The binder covers two helices and some adjoining loops of a bacterial S-adenosylmethionine decarboxylase proenzyme. A tryptophan, a valine and an alanine form a hydrophobic patch there, rimmed by glutamates and arginines.

The target sequence is: MNSLGRHILAEFYECDPAMLNDPAATERAMNEAAEVSGATIVQSVFHMFSPYGVSGVVVVAESHLAVHTWPEYGFAAVDYFTCGEVDVGAAIRWLEERFGAGRVTSREIERGALGVFGQGPGSGERAGVLAGPGNGEETR

The starting binder, a 116-residue nanobody, is: QVQLQESGGGLVQAGGSLRLSCVASGRISSTDLMVWFRQAPGKERKFVAAISGSLTLYAESVKGRFTISRDNAKNTVHLQMNSLKPEDTAVYYCHSSVVESKEHYWGKGTQVTVSS

A model of the two together, with the target as the first chain:
């Protein structure tokens, strides 16, 4: 079957530096993007770095959105991980407007491909695909 | 507490126009996000248009045909739908997100049916 979710990685170039260095404005823009996409917001947490930059996460019922900004380069990196039916394209277009981006690119990655392992011809050299750390350990 | 009520739906021939209204019965700031979604039978709810302050956004399938606007004095958001197509047939829902209180409100929907 298909993956458990999809992860959209969006790159926002030529953004308004003052916007990207404003944690309240960035948080509002990210929350609005989640809403426009049809997601249900659970919580958001945002942090401002000195001297520049904002990093934050919006937790949604359908997973999450995250951002890190580089105002000094007019750049923001956004990711949107979702297991549900949300309009990620609308979220990205909303952020393009709010960040004042001059150029936006994105790509999509499938996550949690439970039925596919060791894929493709020539993939026999895929060393290092391991079970995660702590597989045999109980939580404390 | 906010309650949303949609109106203005109905049956219209392709190429026709309809104007939807969404009236809020509580206080909503002019900068709070208001969104129109639509849901066709058997399909997922999809984004149509959004407004926050002066910023508007439209789904590509409706851009140039639909216009979202806000009348803050009447606490109302409108969706003007021109050049309607059978593909626009759906229940249209108004949605409001109040950032300060983190509350989300949905209207009950209004049916739009576009016949060819």
């Amino acid at each position: 079957m298909n993956s458990l979710g999809r992860h959209i990685l969006a790159e926002f170039y030529e953004c308004d530096p003052a916007m990207l260095n404003d944690p309240a404005a960035t948080e509002r823009a990210m929350n609005e993007a989640a809403e426009v996409s049809g997601a249900t917001i659970v919580q958001s947490v945002f942090h401002m770095f000195s001297p520049y930059g904002v990093s934050g996460v919006v937790v949604v019922a359908e997973s999450h959105l995250a951002v890190h900004t580089w105002p000094e380069y007019g750049f923001a990196a956004v990711d949107y991980f979702t297991c549900g039916e949300v309009d990620v394209g609308a979220a990205i277009r909303w952020l393009e407007e709010r960040f004042g981006a001059g150029r936006v690119t994105s790509r999509e990655i499938e996550r949690g491909a439970l039925g596919v392992f060791g894929q493709g011809p020539g993939s026999g050299e895929r060393a290092g695909v391991l079970a995660g750390p702590g597989n045999g350990e109980e939580t404390r | 507490q906010v309650q949303l009520q949609e109106s203005g739906g109905g049956l219209v021939q392709a190429g026709g126009s309809l104007r939807l209204s969404c009236v809020a019965s509580g206080r909503i700031s002019s900068t709070d996000l208001m969104v129109w979604f639509r849901q066709a039978p058997g399909k997922e709810r999809k984004f149509v248009a959004a407004i926050s302050g002066s910023l508007t956004l439209y789904a590509e399938s409706v851009k140039g045909r639909f216009t979202i606007s806000r009348d803050n004095a009447k606490n109302t958001v409108h969706l003007q739908m021109n050049s309607l197509k059978p593909e626009d047939t759906a229940v249209y829902y108004c949605h409001s997100s109040v950032v300060e209180s983190k509350e989300h409100y949905w209207g009950k929907g209004t049916q739009v049916t576009v016949s060819s």

Every structure and binding effect here is computed, not measured. Numbering runs sequentially along each chain, with no antibody scheme. Each mutant is made from, and compared with, the best design so far, which I call the baseline.

We begin with L33→A and L57→A. In CDR1, L33 lies against target E32, E35, V36 and W94, while L57 in CDR2 rests on target R93 and W94. For this pair, the predicted verdict on binding is strongly unfavorable. The binder can no longer be placed reliably, probably because alanines leave the hydrophobic patch poorly covered, though the two effects cannot be separated.

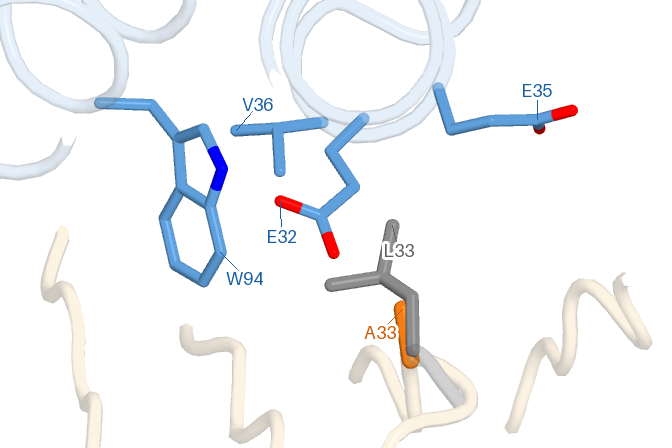
L33→A is overlaid on the earlier pose near target E32, E35, V36 and W94, with the old side chain gray, the new one orange and target residues blue. Each close-up shows one of several predicted models, with close polar atoms joined by dashes; the text follows the consensus of the predictions, so the two can differ.

S97→Y replaces a CDR3 serine that touches and hydrogen-bonds to target E35. Predicted engagement improves, and this mutant becomes the baseline. The tyrosine gives up that bond but lies against target N31 and E35. Binder V99 now meets target R28, and binder K102 forms a salt bridge with target E27, while binder S52 loses its bond to target E32. The ring's broader surface plausibly settles CDR3 along the helix.

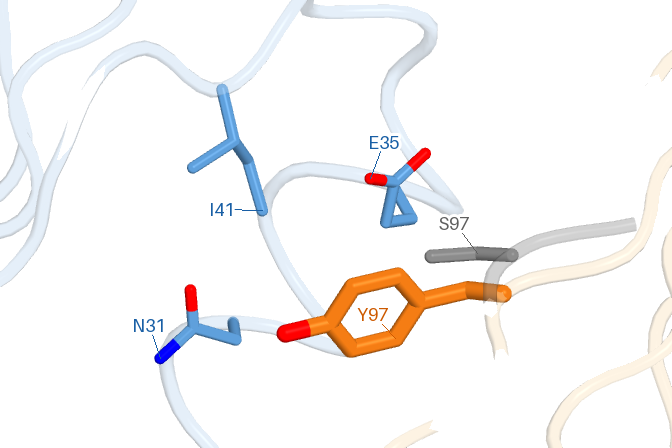
S97→Y is shown with target N31, E35 and I41.

S52→V and A59→L both fall in CDR2. S52 sits against target W94 and hydrogen-bonds to target R28 and R98, whereas A59 only grazes target R93. The calculations indicate that the pair strongly disfavors complex formation. No dependable pose emerges. Lost hydrogen bonding or added bulk at either site could be responsible.

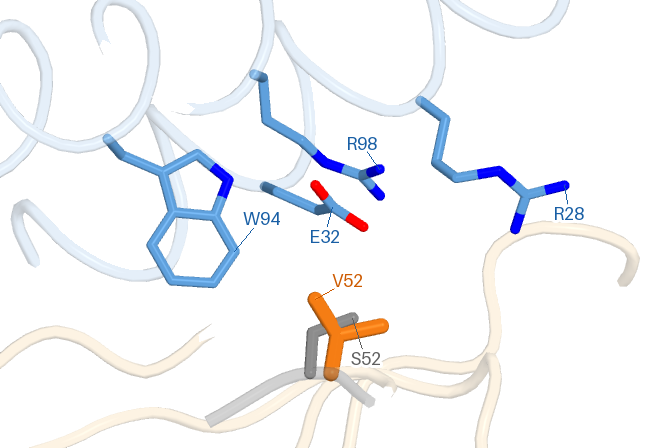
S52→V is shown among target R28, E32, W94 and R98.

D32→V removes a CDR1 charge that just brushes target R28. Predicted affinity goes sharply down. The valine finds no consistent partner, although binder E100 gains a salt bridge to target R28. These contacts do not explain so large a loss; perhaps the aspartate helps shape its loop.

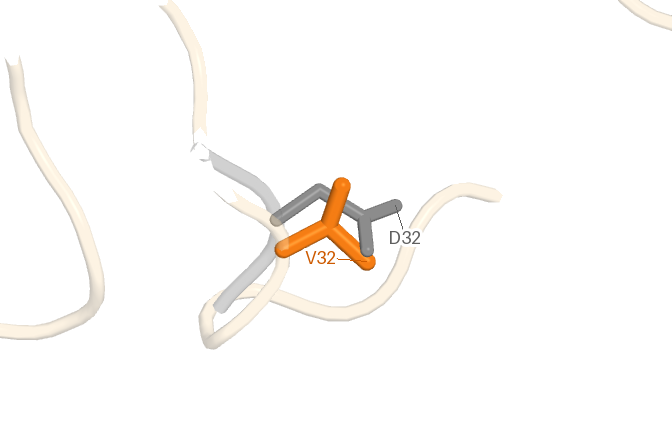
D32→V is shown with no target residue near enough to draw.

L55→S shortens a CDR2 side chain that leans on target W94, E97 and R98. In this binder, the substitution is predicted to reduce binding greatly. Of those partners serine keeps only W94, and new hydrogen bonds from binder T31 and S52 to target R28 and E32, respectively, apparently cannot compensate. The likely cost is the lost hold on target E97 and R98.

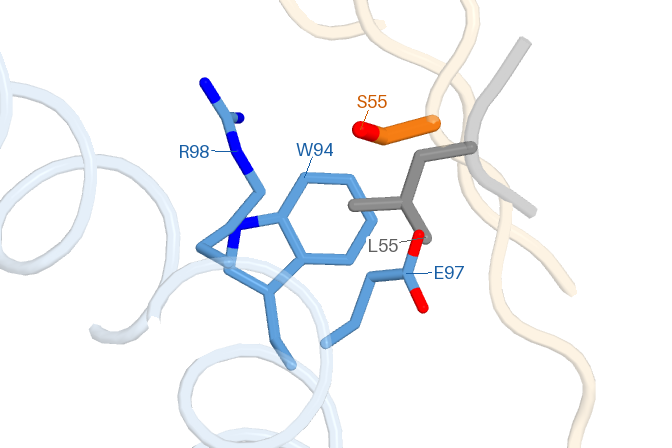
L55→S is shown beside target W94, E97 and R98.

L55→Y puts a ring in place of the same leucine, facing the same target residues. Once it is introduced, the modelled interaction weakens. Tyrosine keeps the leucine's partners, and the bonds to target R28 and E32 appear again, but binder S52 loses its bond to target R98. The larger ring may fit less comfortably and disturb its neighbors.

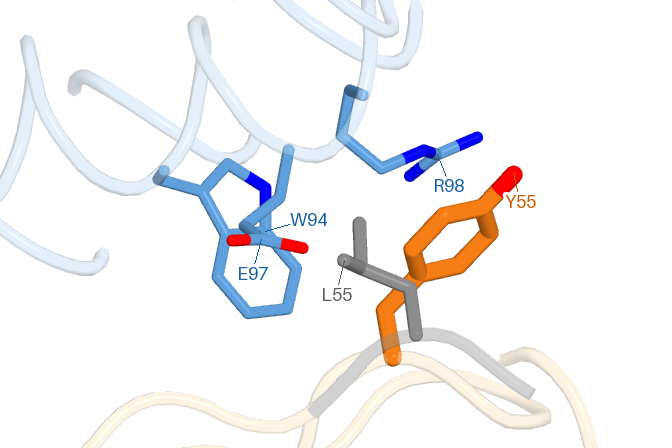
L55→Y is shown beside target W94, E97 and R98.

T31→L in CDR1 comes with V99→A in CDR3. Both original residues meet target R28, T31 through a backbone hydrogen bond and V99 through packing. Taken together, they receive a favorable binding prediction, and both enter the baseline. Each contact survives, as one might expect for a backbone bond, and binder Y97 now also reaches target E32. The loops may seat more snugly, but neither substitution can be credited alone.

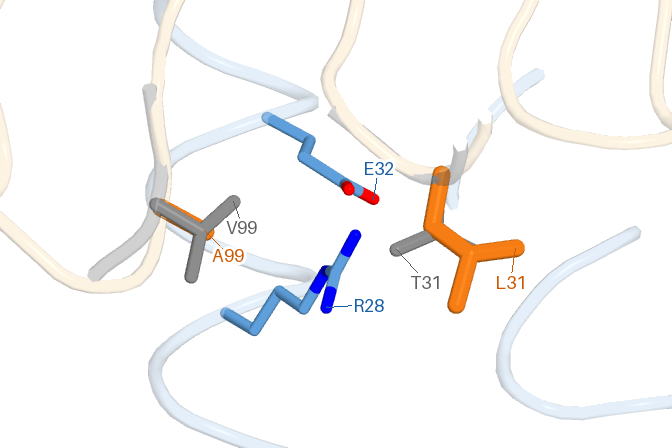
T31→L and V99→A are shown with target R28 and E32.

Next, L31→N is paired with L57→F. The backbone of L31 bonds to target R28, and L57 nestles among target A90, R93 and W94. Computed engagement falls far below the baseline. With no trustworthy pose, I can only suspect that phenylalanine is too bulky for the leucine's niche; the asparagine may also contribute.

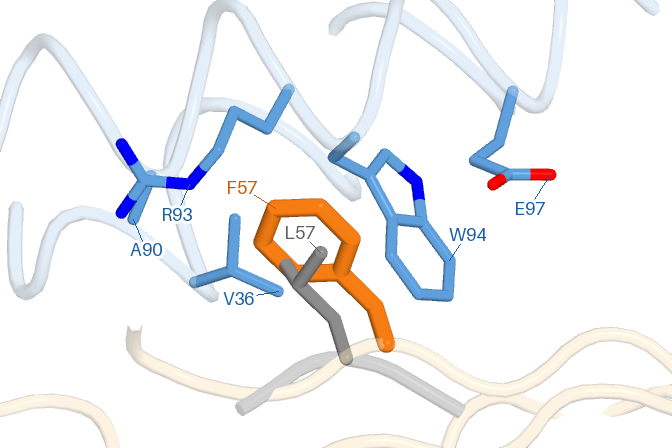
L57→F is shown with target V36, A90, R93, W94 and E97.

S52→A removes the hydroxyl from a serine that touches target W94 and bonds to target R98. By calculation, the change is roughly neutral toward complex formation, and the baseline keeps serine. Alanine loses the bond but still meets the tryptophan. That bond therefore seems dispensable, which makes bulk a likelier explanation for the earlier S52→V pair and for L55→Y.

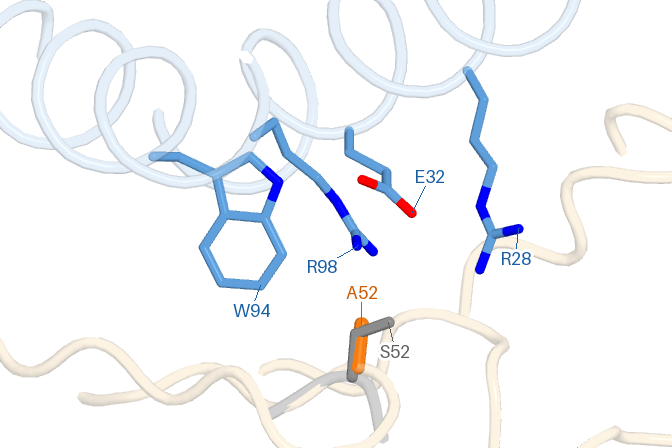
S52→A is shown among target R28, E32, W94 and R98.

V35→P alters a CDR1 residue in only glancing contact with target V36. Expected affinity drops steeply. The complex has no well-defined arrangement, which so light a contact hardly explains. Proline lacks an amide hydrogen and constrains the backbone, so it may distort the strand supporting the binding face.

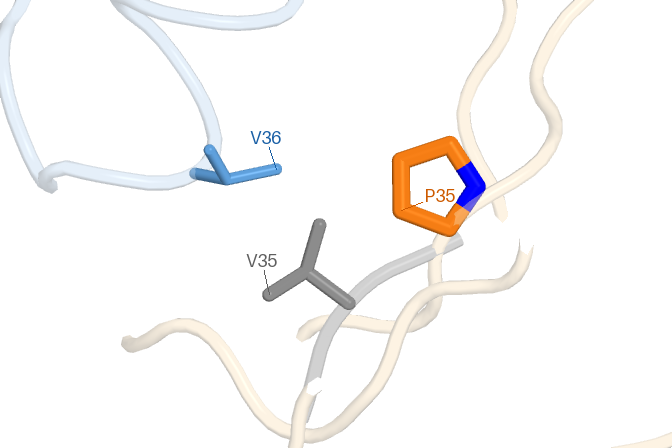
V35→P is shown next to target V36.

L33→H changes the leucine lying across target E32, E35, V36 and W94. In this nanobody, histidine cuts predicted binding severely. No reliable placement is found. A flat, polar ring is presumably a poor replacement for an aliphatic side chain against valine and tryptophan, and this time position 33 is implicated on its own.

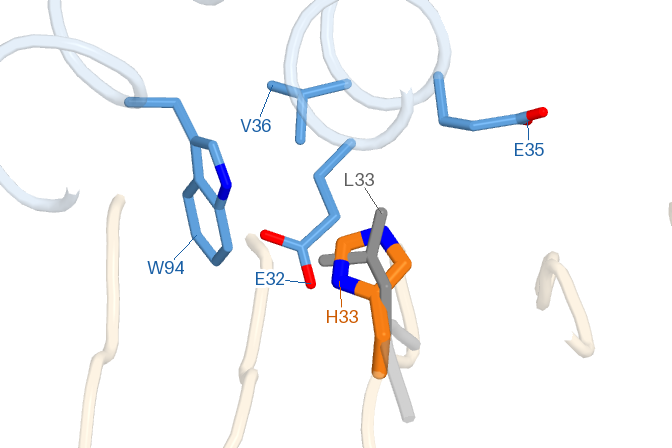
L33→H is overlaid on the earlier pose near target E32, E35, V36 and W94.

L57→Q puts an amide where leucine contacts target A90, R93 and W94. With glutamine in place, the computed interaction becomes much weaker. Again the pose is uncertain. Since glutamine is close to leucine in size, polarity is the likely problem here, and the earlier alanine and phenylalanine pairs are consistent with a need for the leucine's shape as well.

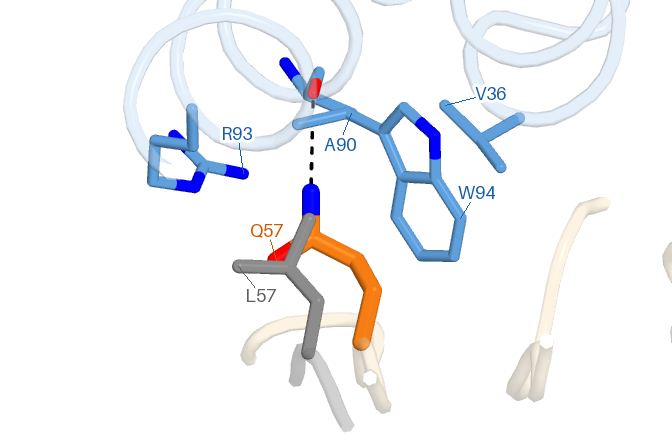
L57→Q is shown with target V36, A90, R93 and W94.

H104→P replaces a CDR3 histidine that hydrogen-bonds to target E35 and presses against both it and target I41. Here the predicted verdict on binding is favorable, and proline joins the baseline. It scarcely reaches target E35. Binder Y97 gains a hydrogen bond to target N31 but leaves target E32, and binder L33 leaves target E35. With mostly losses, the contacts do not account for the gain; proline may stiffen CDR3 in a useful conformation.

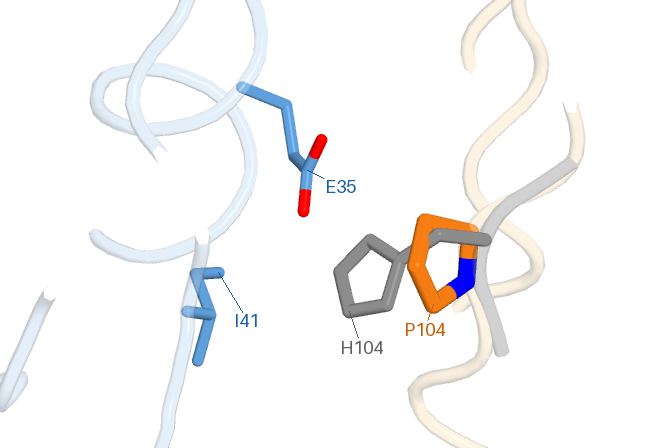
H104→P is shown near target E35 and I41.

Y58→H and Y97→K replace two tyrosines. In CDR2, Y58 makes a backbone hydrogen bond to target R93, while Y97 covers target N31 and E35 and bonds to the former. The modelled effect is much poorer engagement. Histidine only skims target R93, and lysine retains just target E35. Binder K102 loses its salt bridge to target E27, although binder L33 regains target E35. A positive charge may be no substitute for the ring, but either change could carry the penalty.

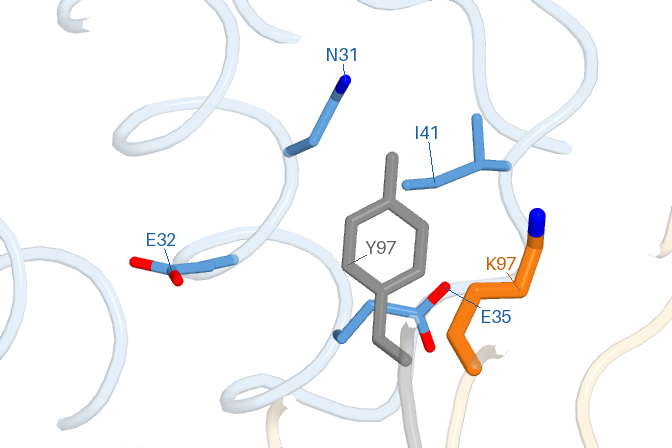
Y97→K is shown with target N31, E32, E35 and I41.

L55→S now returns on the current baseline, where leucine still rests on target W94, E97 and R98. The calculations find it about neutral for complex formation, and leucine stays. This time serine touches target W94 and E97 and hydrogen-bonds to target E97 and R98, while binder Y97 picks up target I41. Polar bonds apparently make up for the lost packing, so the same substitution can fare differently as the surrounding design changes.

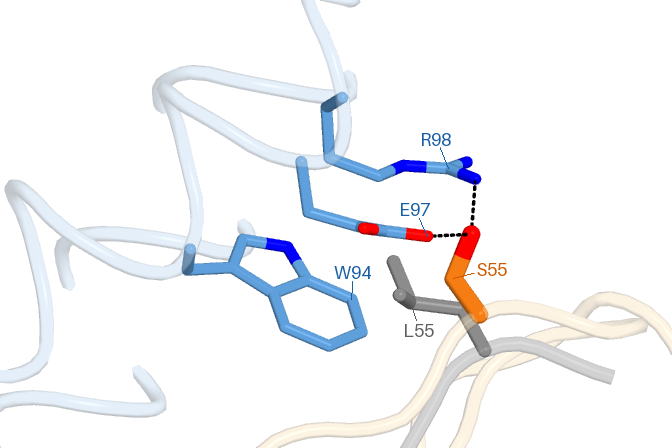
L55→S is shown with target W94, E97 and R98.

V35→F enlarges the binder valine that lightly brushes target V36. Predicted affinity is far down. No convincing pose remains, possibly because the ring crowds the interface or the binder's own side chains. Together with the proline mutant, this suggests that a residue making little contact can still have little freedom to change.

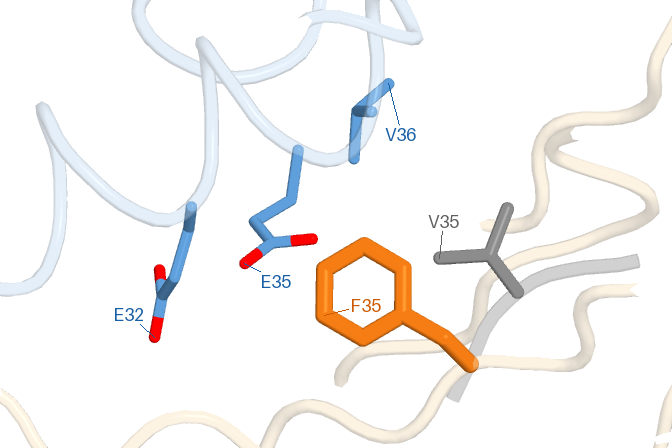
V35→F is shown near target E32, E35 and V36.

L33→R is combined with P104→G. L33 contacts target E32, V36 and W94, and P104 lies just within reach of target E35. In this binder, the pair is expected to reduce binding heavily. The binding mode cannot be established. A charge on the hydrophobic patch is a plausible cause, in keeping with L33→H, but glycine could also loosen CDR3.

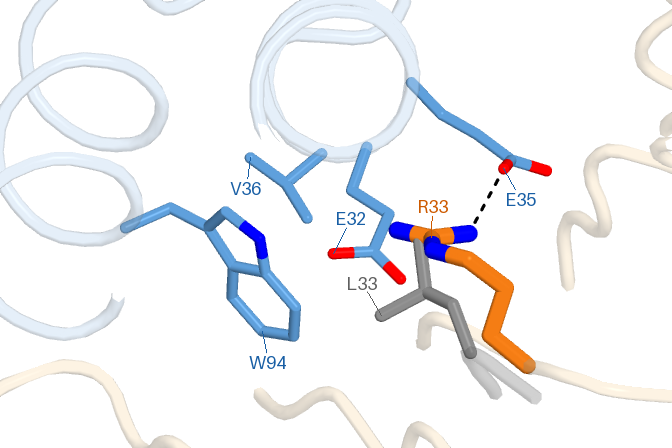
L33→R is shown among target E32, E35, V36 and W94.

The best design overall carries T31→L, S97→Y, V99→A and H104→P. It is predicted to bind far better than the starting nanobody, with a confidently modelled interface.

Its sequence is: QVQLQESGGGLVQAGGSLRLSCVASGRISSLDLMVWFRQAPGKERKFVAAISGSLTLYAESVKGRFTISRDNAKNTVHLQMNSLKPEDTAVYYCHSYVAESKEPYWGKGTQVTVSS

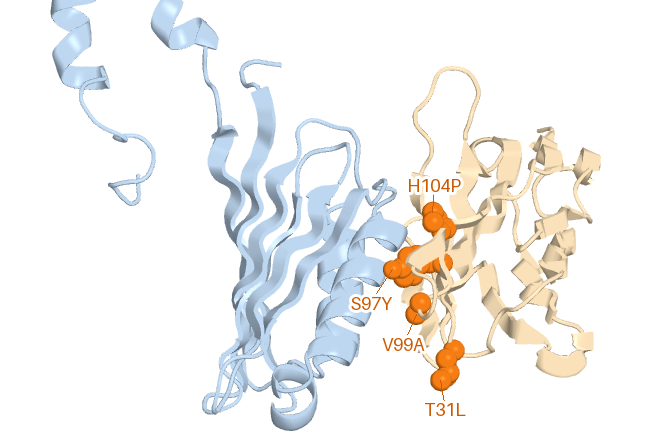
The final complex shows the target in pale blue and the binder in pale orange, with side chains that differ from the start as orange spheres.

For this target, the predictions favor a closely fitted hydrophobic center. Binder L33 and L57 cover the patch formed by target V36, A90 and W94, with binder F47 and A50 alongside. Binder position 52 suits a small residue, serine or alanine, and position 35 does best as valine among those tried. Leucine is the dependable choice at 55, where serine matches it only in the background that lets it bond to target E97 and R98.

At the polar rim, the predictions favor tyrosine at binder position 97, against target N31 and E35, along with proline at 104 and the L31 and A99 pair. The best model also keeps binder D32, the bond from binder H95 to target E35, the salt bridge from binder K102 to target E27, and backbone bonds to target R28 and R93. On the binder, the predictions argue against polar residues at 33 or 57, trimming both of those leucines, valine at 32, proline or phenylalanine at 35, and tyrosine at 55.